Researcher: The target is a DNA helicase from Lamiales: MKTKIRKYEVAVNSHELYGVFVDDEEIETLVTCYPTSVNDWINNTEALNECRLHRLIVGLDVEWRPTFKANSIQPLATLQLCVGKSCLIFQIIHAKRIPSQLKKFLGDPDYTFVGVGIENDVRKLRNDYGLKVADTRDLRSWAAKELDRKELGRSSLKVLAGEVLGEDLAKPTNITLSSWDNRSLTKAQVSYACLDAYFSFEIGRQLSAWY

The starting binder is this nanobody, with each chain numbered sequentially: EVQLVESGGGLVQAGGSLRLFCAASGFTFSSSTRAWLRQAPGKRREWVADIDYDGDTFYADSVKDRFTISRDNAKNTVSLQMNSLKPEDTAIYFCARQRPLLFFRPRGPEELFAYWGQGTQVTVSS

Computed backbone of the complex, before any changes:
Amino acid sequence: MKTKIRKYEVAVNSHELYGVFVDDEEIETLVTCYPTSVNDWINNTEALNECRLHRLIVGLDVEWRPTFKANSIQPLATLQLCVGKSCLIFQIIHAKRIPSQLKKFLGDPDYTFVGVGIENDVRKLRNDYGLKVADTRDLRSWAAKELDRKELGRSSLKVLAGEVLGEDLAKPTNITLSSWDNRSLTKAQVSYACLDAYFSFEIGRQLSAWY
Amino acid sequence: EVQLVESGGGLVQAGGSLRLFCAASGFTFSSSTRAWLRQAPGKRREWVADIDYDGDTFYADSVKDRFTISRDNAKNTVSLQMNSLKPEDTAIYFCARQRPLLFFRPRGPEELFAYWGQGTQVTVSS
Repeated sequence: MKTKIRKYEVAVNSHELYGVFVDDEEIETLVTCYPTSVNDWINNTEALNECRLHRLIVGLDVEWRPTFKANSIQPLATLQLCVGKSCLIFQIIHAKRIPSQLKKFLGDPDYTFVGVGIENDVRKLRNDYGLKVADTRDLRSWAAKELDRKELGRSSLKVLAGEVLGEDLAKPTNITLSSWDNRSLTKAQVSYACLDAYFSFEIGRQLSAWY
Repeated sequence: EVQLVESGGGLVQAGGSLRLFCAASGFTFSSSTRAWLRQAPGKRREWVADIDYDGDTFYADSVKDRFTISRDNAKNTVSLQMNSLKPEDTAIYFCARQRPLLFFRPRGPEELFAYWGQGTQVTVSS
């Protein structure tokens, strides 16, 4: 698996736009802390997927600043949402308010949000920001059931990417344990966050196609 | 008014080298991604290389490891060092800059890049 990232020049200050490439396929990635840009991403994503909104699959992932102090609580710094080749990285820790369309989107019972260990992410979204996610499915248990392989119920996103997609997803520790609460994300952080959400989406899409 | 002027083209034998230059003038945008594109006879314009405002470089697979894009911000120039030239590199070479986007990335390189110069002919003989 070959990855690249390109940062595009934008005329506005409300967001950044990147292309995250996986084997020459581009995932268009929007990075923002502005509620209006989040709402625009959601509206566009729903418009592009109008024919499948009754069963939409959304890759969901989160990041926060790591701490090793026992009583240190770090709120979620970023929320990633991926549908198809479109990814949002919302720097929720820097947002002035929770976008209204985000509440609606996460709360839509027709949408299935997928990820590895997604219940912990959803719990943290609720605890840190009061956000509720109506319908979730953990990729581990889903893959274990659909492939009749119980060992996948305890596997990582990296293992599932290999088993379901045949892709070798890198998980570098220096990025995993990086400062996700910084105002400016590095290209490496953007690529990492996008790929985790994208592979969550793509694994979920593949598993749903096996119905 | 933005103006881009390409220079440095010419006739060279296969295996040879050329260095192209792009001089820019005018003030339309606060930062720039600069690019080289090329158009062979009877073909569509194709992206060759670009250098973003952070200084990161990107190359088409057909020219990777043979071409090097660089920029001189003090002189407002971009250059393309072309080594190990092949007959298939024969084309008119154009300098461009990225059009600042709003929300979406356009689908084709002509929509992503704007402010084309007149071009400079590169001919690689066998």

Modeller: All structures and changes in binding here are predictions, not measurements.

Researcher: The first mutation is Tyr53 to Ser in the binder's CDR2. The tyrosine lies against target Lys7 and hydrogen-bonds to it. What happens?

Modeller: It is predicted to improve binding and becomes the running best. Ser53 only grazes Lys7, but binder Asp52 gains a hydrogen bond to that lysine's backbone. Removing the ring may let the loop settle closer to the target strand.

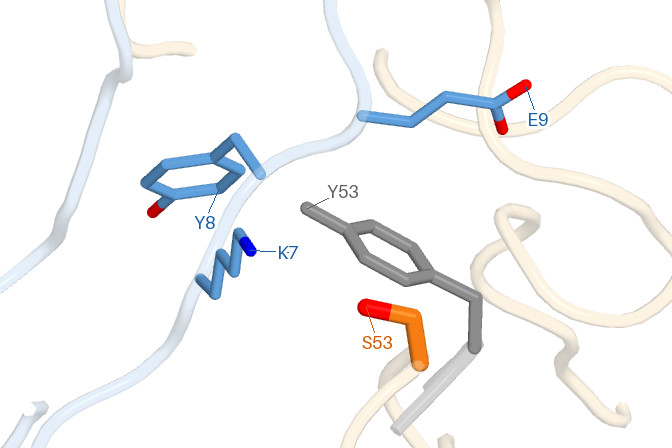
Tyr53 to Ser beside target Lys7, Tyr8 and Glu9, with the old side chain gray, the new one orange and target residues blue. In every panel, a dashed line is a polar contact in that particular model; a bond that most other predictions lack is treated as absent in the text.

Researcher: What about Ala114 to Gly, at a CDR3 position with no lasting target contact?

Modeller: Predicted binding is about the same, so alanine stays. Glycine makes no lasting contact either, and binder Gln98 stops resting on target Tyr8, apparently at little cost.

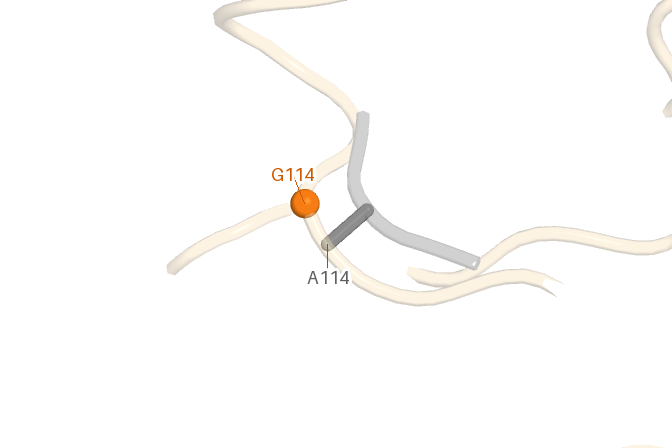
Ala114 to Gly, with no target residue near enough to draw.

Researcher: In CDR2, Asp50 forms a salt bridge with target Arg6. How does Asp50 to Glu fare?

Modeller: It gives a poorer predicted binder and is dropped. Glu50 hardly meets Arg6. Binder Asp54 gains a salt bridge to target Lys7, but binder Asp52 loses its bond to that residue's backbone, and binder Phe58 leaves target Lys4. The charge is unchanged, so the extra length probably spoils the fit.

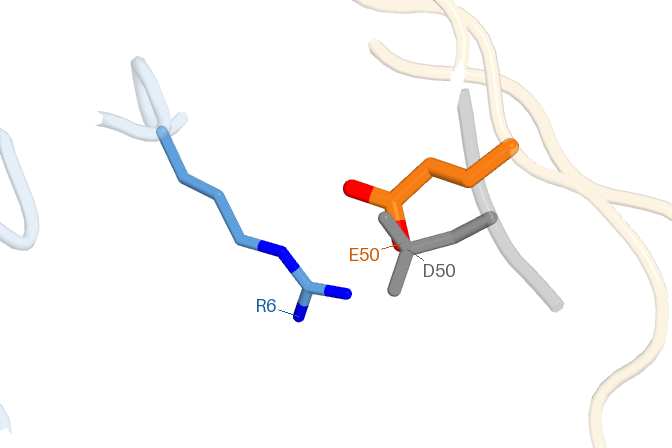
Asp50 to Glu beside target Arg6.

Researcher: Suppose CDR3 takes both Leu102 to Val and Phe104 to Pro. The leucine's backbone hydrogen-bonds to target His15, and the phenylalanine rests on target Glu28.

Modeller: The variant is roughly level by the score and is not kept. Val102 brushes target Ala11, Val12 and His15, while Pro104 sits against target Asn44. Binder Phe103 takes over the contacts with His15 and Glu28, which may offset the losses.

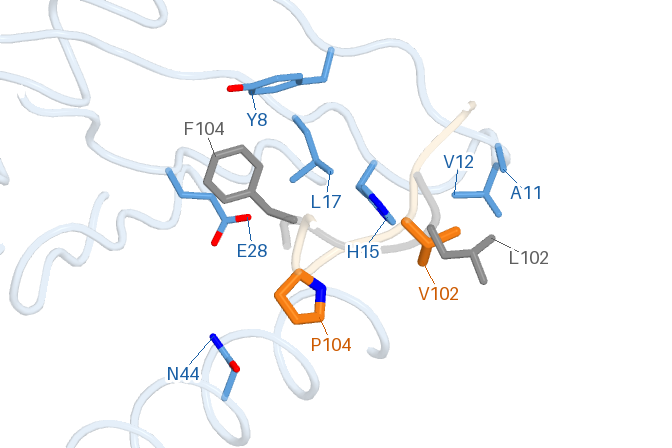
Leu102 to Val and Phe104 to Pro among target residues including Val12, His15, Glu28 and Asn44.

Researcher: And Leu102 to Ile with Arg105 to Thr? Leu102 has that bond to target His15, while Arg105, also in CDR3, has no stable contact in the running best.

Modeller: This pair is superior by the score, and both mutations carry forward. Ile102 keeps the backbone bond and adds packing against target Val12, and binder Phe104 reaches target Thr29. A snugger hydrophobic fit is plausible, though neither mutation can be credited alone.

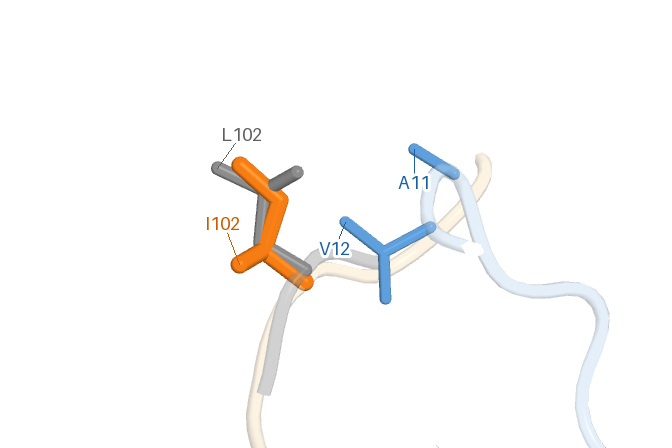
Leu102 to Ile beside target Ala11 and Val12.

Researcher: In CDR1, the backbone of Thr33 hydrogen-bonds to target Glu9. What does Thr33 to Asn do?

Modeller: It makes a better predicted binder, the new running best. Asn33 retains that bond and adds one to the backbone of target Lys7, so its amide seems well suited to the exposed strand. Binder Phe58 and Phe104 also pick up target Phe21 and Tyr18, respectively, while binder Phe103 loses target Trp41.

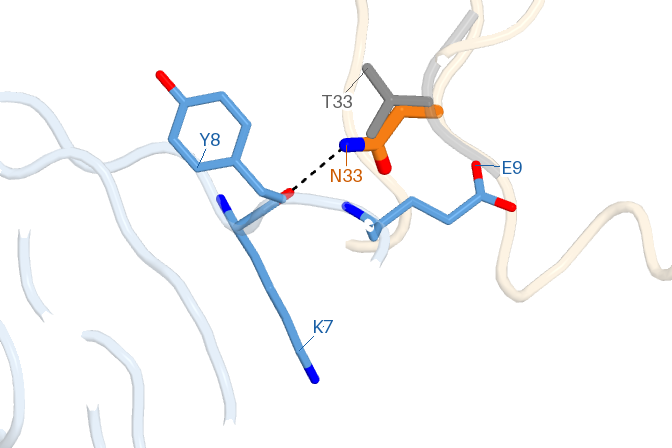
Thr33 to Asn alongside target Lys7, Tyr8 and Glu9.

Researcher: Pro109 in CDR3 has no consistent partner on the target. Does Pro109 to Gly matter?

Modeller: The prediction hardly moves, and proline stays. Glycine finds no partner either. Binder Phe103 regains target Trp41 as binder Phe104 loses target Tyr18, possibly an even trade.

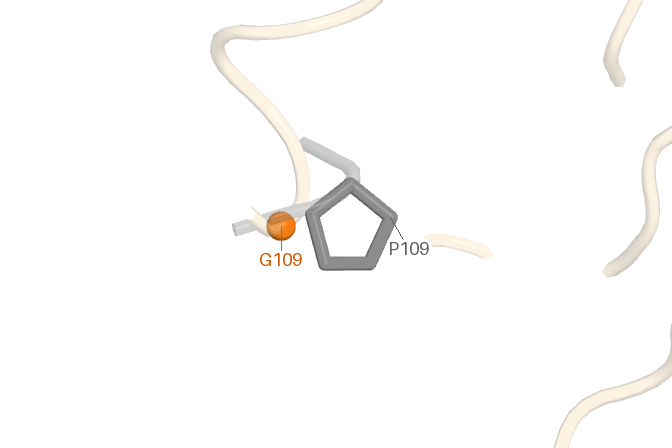
Pro109 to Gly, with no target residue within drawing range.

Researcher: Arg107 in the same loop also lacks a lasting contact. How about Arg107 to Leu?

Modeller: Binding is predicted to improve, so leucine joins the running best. It does not engage the target either. Binder Phe58 gains packing with target Ile5 and binder Gln98 loses it with target Tyr8, but these shifts do not clearly explain the gain.

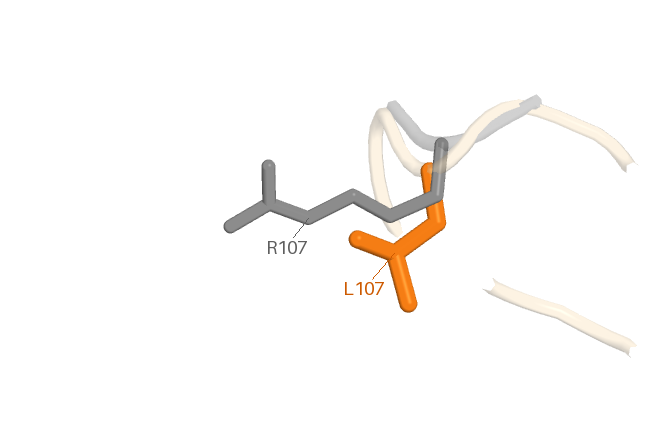
Arg107 to Leu, with no target residue close enough to show.

Researcher: Consider Asp52 to His in CDR2 with Pro100 to Lys in CDR3. The aspartate bonds to the backbone of target Lys7 and pairs with target Lys187. The proline lies against target Glu9 and Ala11.

Modeller: Together they are predicted to impair binding severely, and both are discarded. The variant cannot be placed reliably on the target, so its contacts are unknown. Losing the acid near Lys187 could be responsible, as could replacing the compact proline.

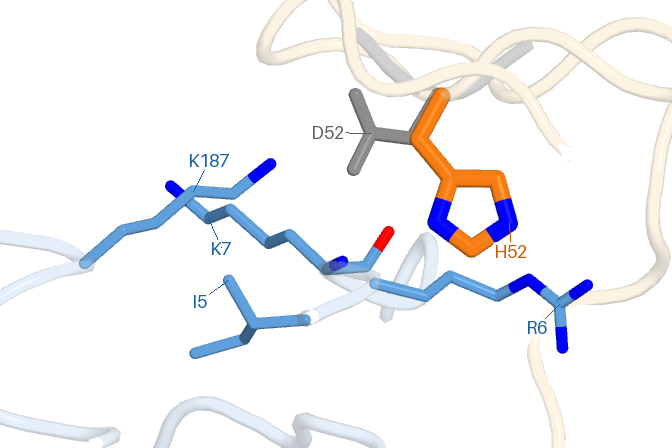
Asp52 to His, overlaid on the earlier design's pose, near target Ile5, Arg6, Lys7 and Lys187.

Researcher: Phe103 in CDR3 touches target Leu30 and the helix residues Asp40 and Asn44. What comes of Phe103 to Leu?

Modeller: There is little difference by the score, so phenylalanine remains. Leu103 keeps only Asp40, and binder Phe58 loses target Ile5. This suggests that a smaller hydrophobic side chain can stand in for the ring.

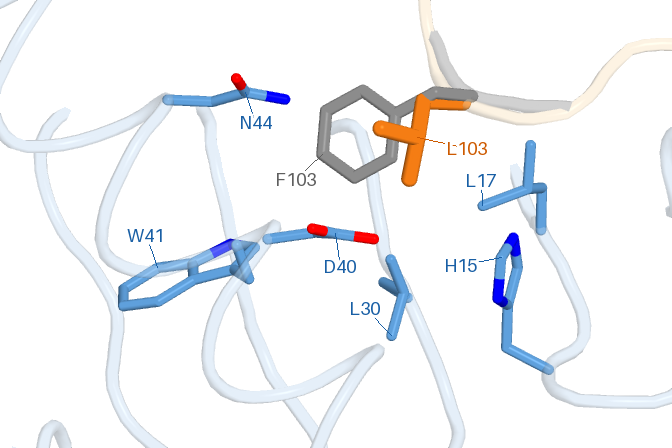
Phe103 to Leu among target residues including Leu30, Asp40, Trp41 and Asn44.

Researcher: What if Pro100 to Trp accompanies Ile102 to Val? The proline covers target Glu9 and Ala11, and the isoleucine contacts target Val12 and His15.

Modeller: That is a far poorer predicted binder, and it is set aside. Trp100 touches the same residues as proline, while Val102 keeps the His15 bond but loses Val12. Valine appears in an earlier neutral variant, which casts suspicion on the bulky tryptophan without isolating it.

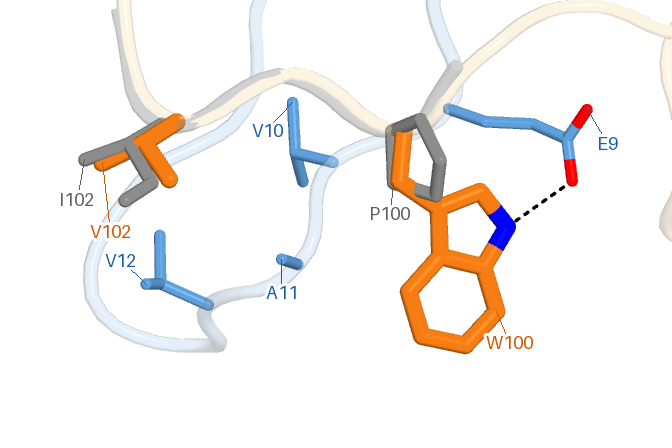
Pro100 to Trp and Ile102 to Val along target Glu9, Val10, Ala11 and Val12.

Researcher: Arg97, at the start of CDR3, forms a salt bridge with target Glu9. How does Arg97 to Tyr compare?

Modeller: It is greatly inferior by the score, so arginine stays. Tyr97 holds no stable contact, and binder Asp52 loses its bond to target Lys7. The likely cause is that a neutral ring cannot replace the positive charge facing Glu9.

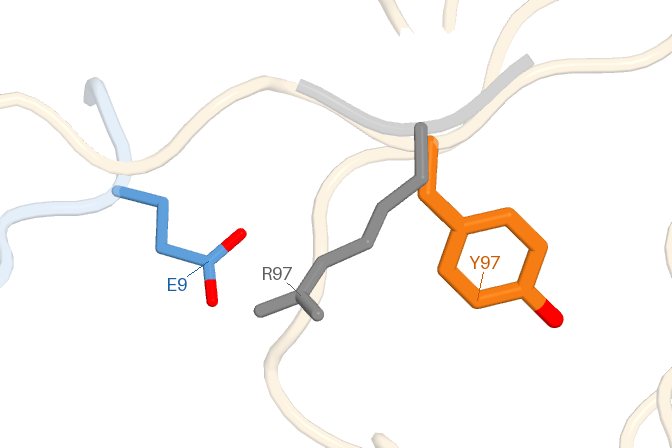
Arg97 to Tyr near target Glu9.

Researcher: Back in CDR1, Asn33 hydrogen-bonds with target Lys7 and Glu9. What about Asn33 to Asp?

Modeller: The mutation is predicted to impair binding sharply and is not kept. Asp33 forms a salt bridge with target Arg6 but loses both hydrogen bonds. Unlike asparagine or threonine, its charged side chain cannot donate a hydrogen bond, and it may also repel Glu9.

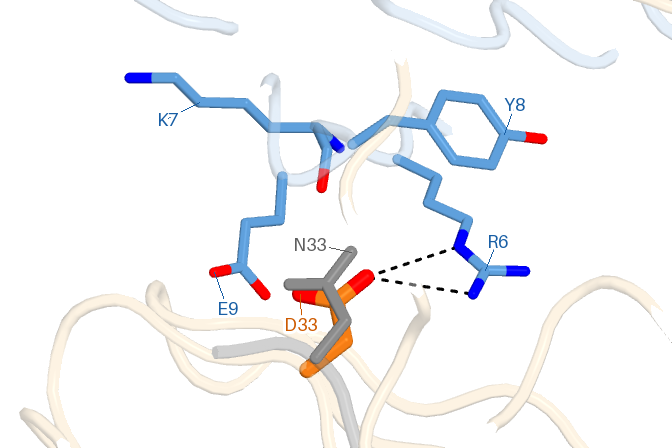
Asn33 to Asp beside target Arg6, Lys7, Tyr8 and Glu9.

Researcher: Take Ser31 to Asn in CDR1 with Pro100 to Gly. The serine just skims target Glu9, and the proline rests on target Glu9 and Ala11.

Modeller: The variant is a poorer predicted binder, leaving the running best unchanged. Asn31 still skims Glu9, and Gly100 only brushes target Glu9, Val10 and Ala11. Lost packing and a looser loop are plausible causes, though the two mutations are not separated.

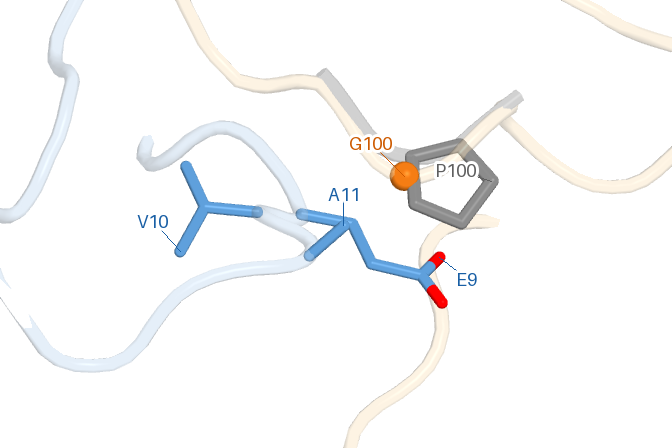
Pro100 to Gly beside target Glu9, Val10 and Ala11.

Researcher: Binder Phe104 now nestles among target Tyr8, Leu17, Tyr18, Glu28 and Thr29. What follows from Phe104 to His?

Modeller: By the score it is far inferior, and it is dropped. His104 hydrogen-bonds to target Glu28 and Asn44 but packs only against Glu28, and binder Ile102 loses target Val12. Binder Thr105 gains contacts with target Tyr8 and Glu28. Since proline is tolerated here in an earlier pair, the trouble may be polarity in a largely hydrophobic site.

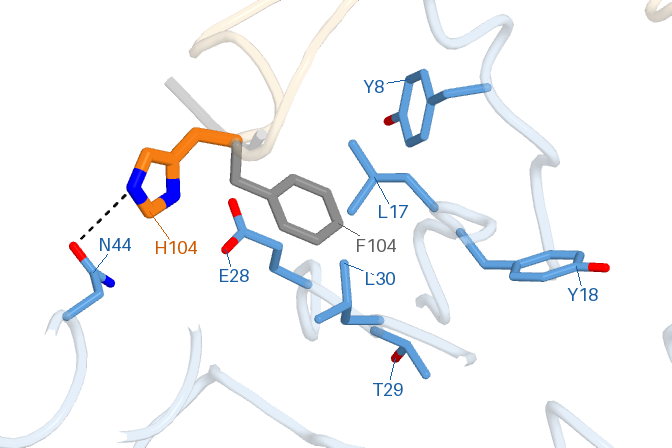
Phe104 to His among target residues including Tyr8, Leu17, Tyr18, Glu28 and Asn44.

Researcher: Which design is best overall?

Modeller: The one carrying Thr33 to Asn, Tyr53 to Ser, Leu102 to Ile, Arg105 to Thr and Arg107 to Leu. It is a far better predicted binder than the start, with a confidently modelled interface.

Its sequence is: EVQLVESGGGLVQAGGSLRLFCAASGFTFSSSNRAWLRQAPGKRREWVADIDSDGDTFYADSVKDRFTISRDNAKNTVSLQMNSLKPEDTAIYFCARQRPLIFFTPLGPEELFAYWGQGTQVTVSS

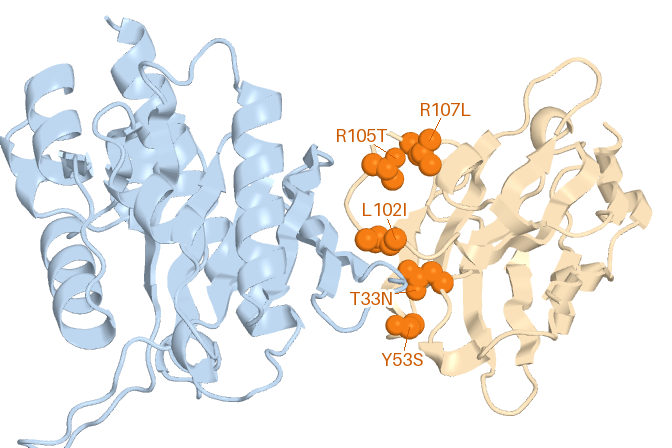
The final complex, with the target pale blue, the binder pale orange and side chains that differ from the start as orange spheres.

Researcher: What does this target want from a binder?

Modeller: The predictions favor hydrogen bonds to the target backbone from Lys7 to Ala11, supplied by binder Asn33, Asp52, Gln98 and the backbone of Leu101. Matched charges surround them: binder Asp50 faces target Arg6, binder Asp52, Asp54 and Asp56 face target Lys187, and binder Arg97 faces target Glu9.

They also favor hydrophobic packing. Binder Phe58 covers target Lys4 to Arg6 and Phe21, while binder Pro100, Leu101, Ile102, Phe103 and Phe104 spread over the surface around target Tyr8, Ala11, Val12, Leu17 and Leu30. On the binder, leucine serves about equally at 103, a small serine is preferred to tyrosine at 53, and leucine is preferred to arginine at 107 for unclear reasons.

They argue against lengthening the binder's acid at 50, placing an acid at 33, trading the charge at 97 for tyrosine, or putting histidine at 104. Pro100 is probably worth keeping, although every replacement comes with a second mutation. A new salt bridge or hydrogen bond is not expected to help here if it costs the existing backbone bonds or hydrophobic packing.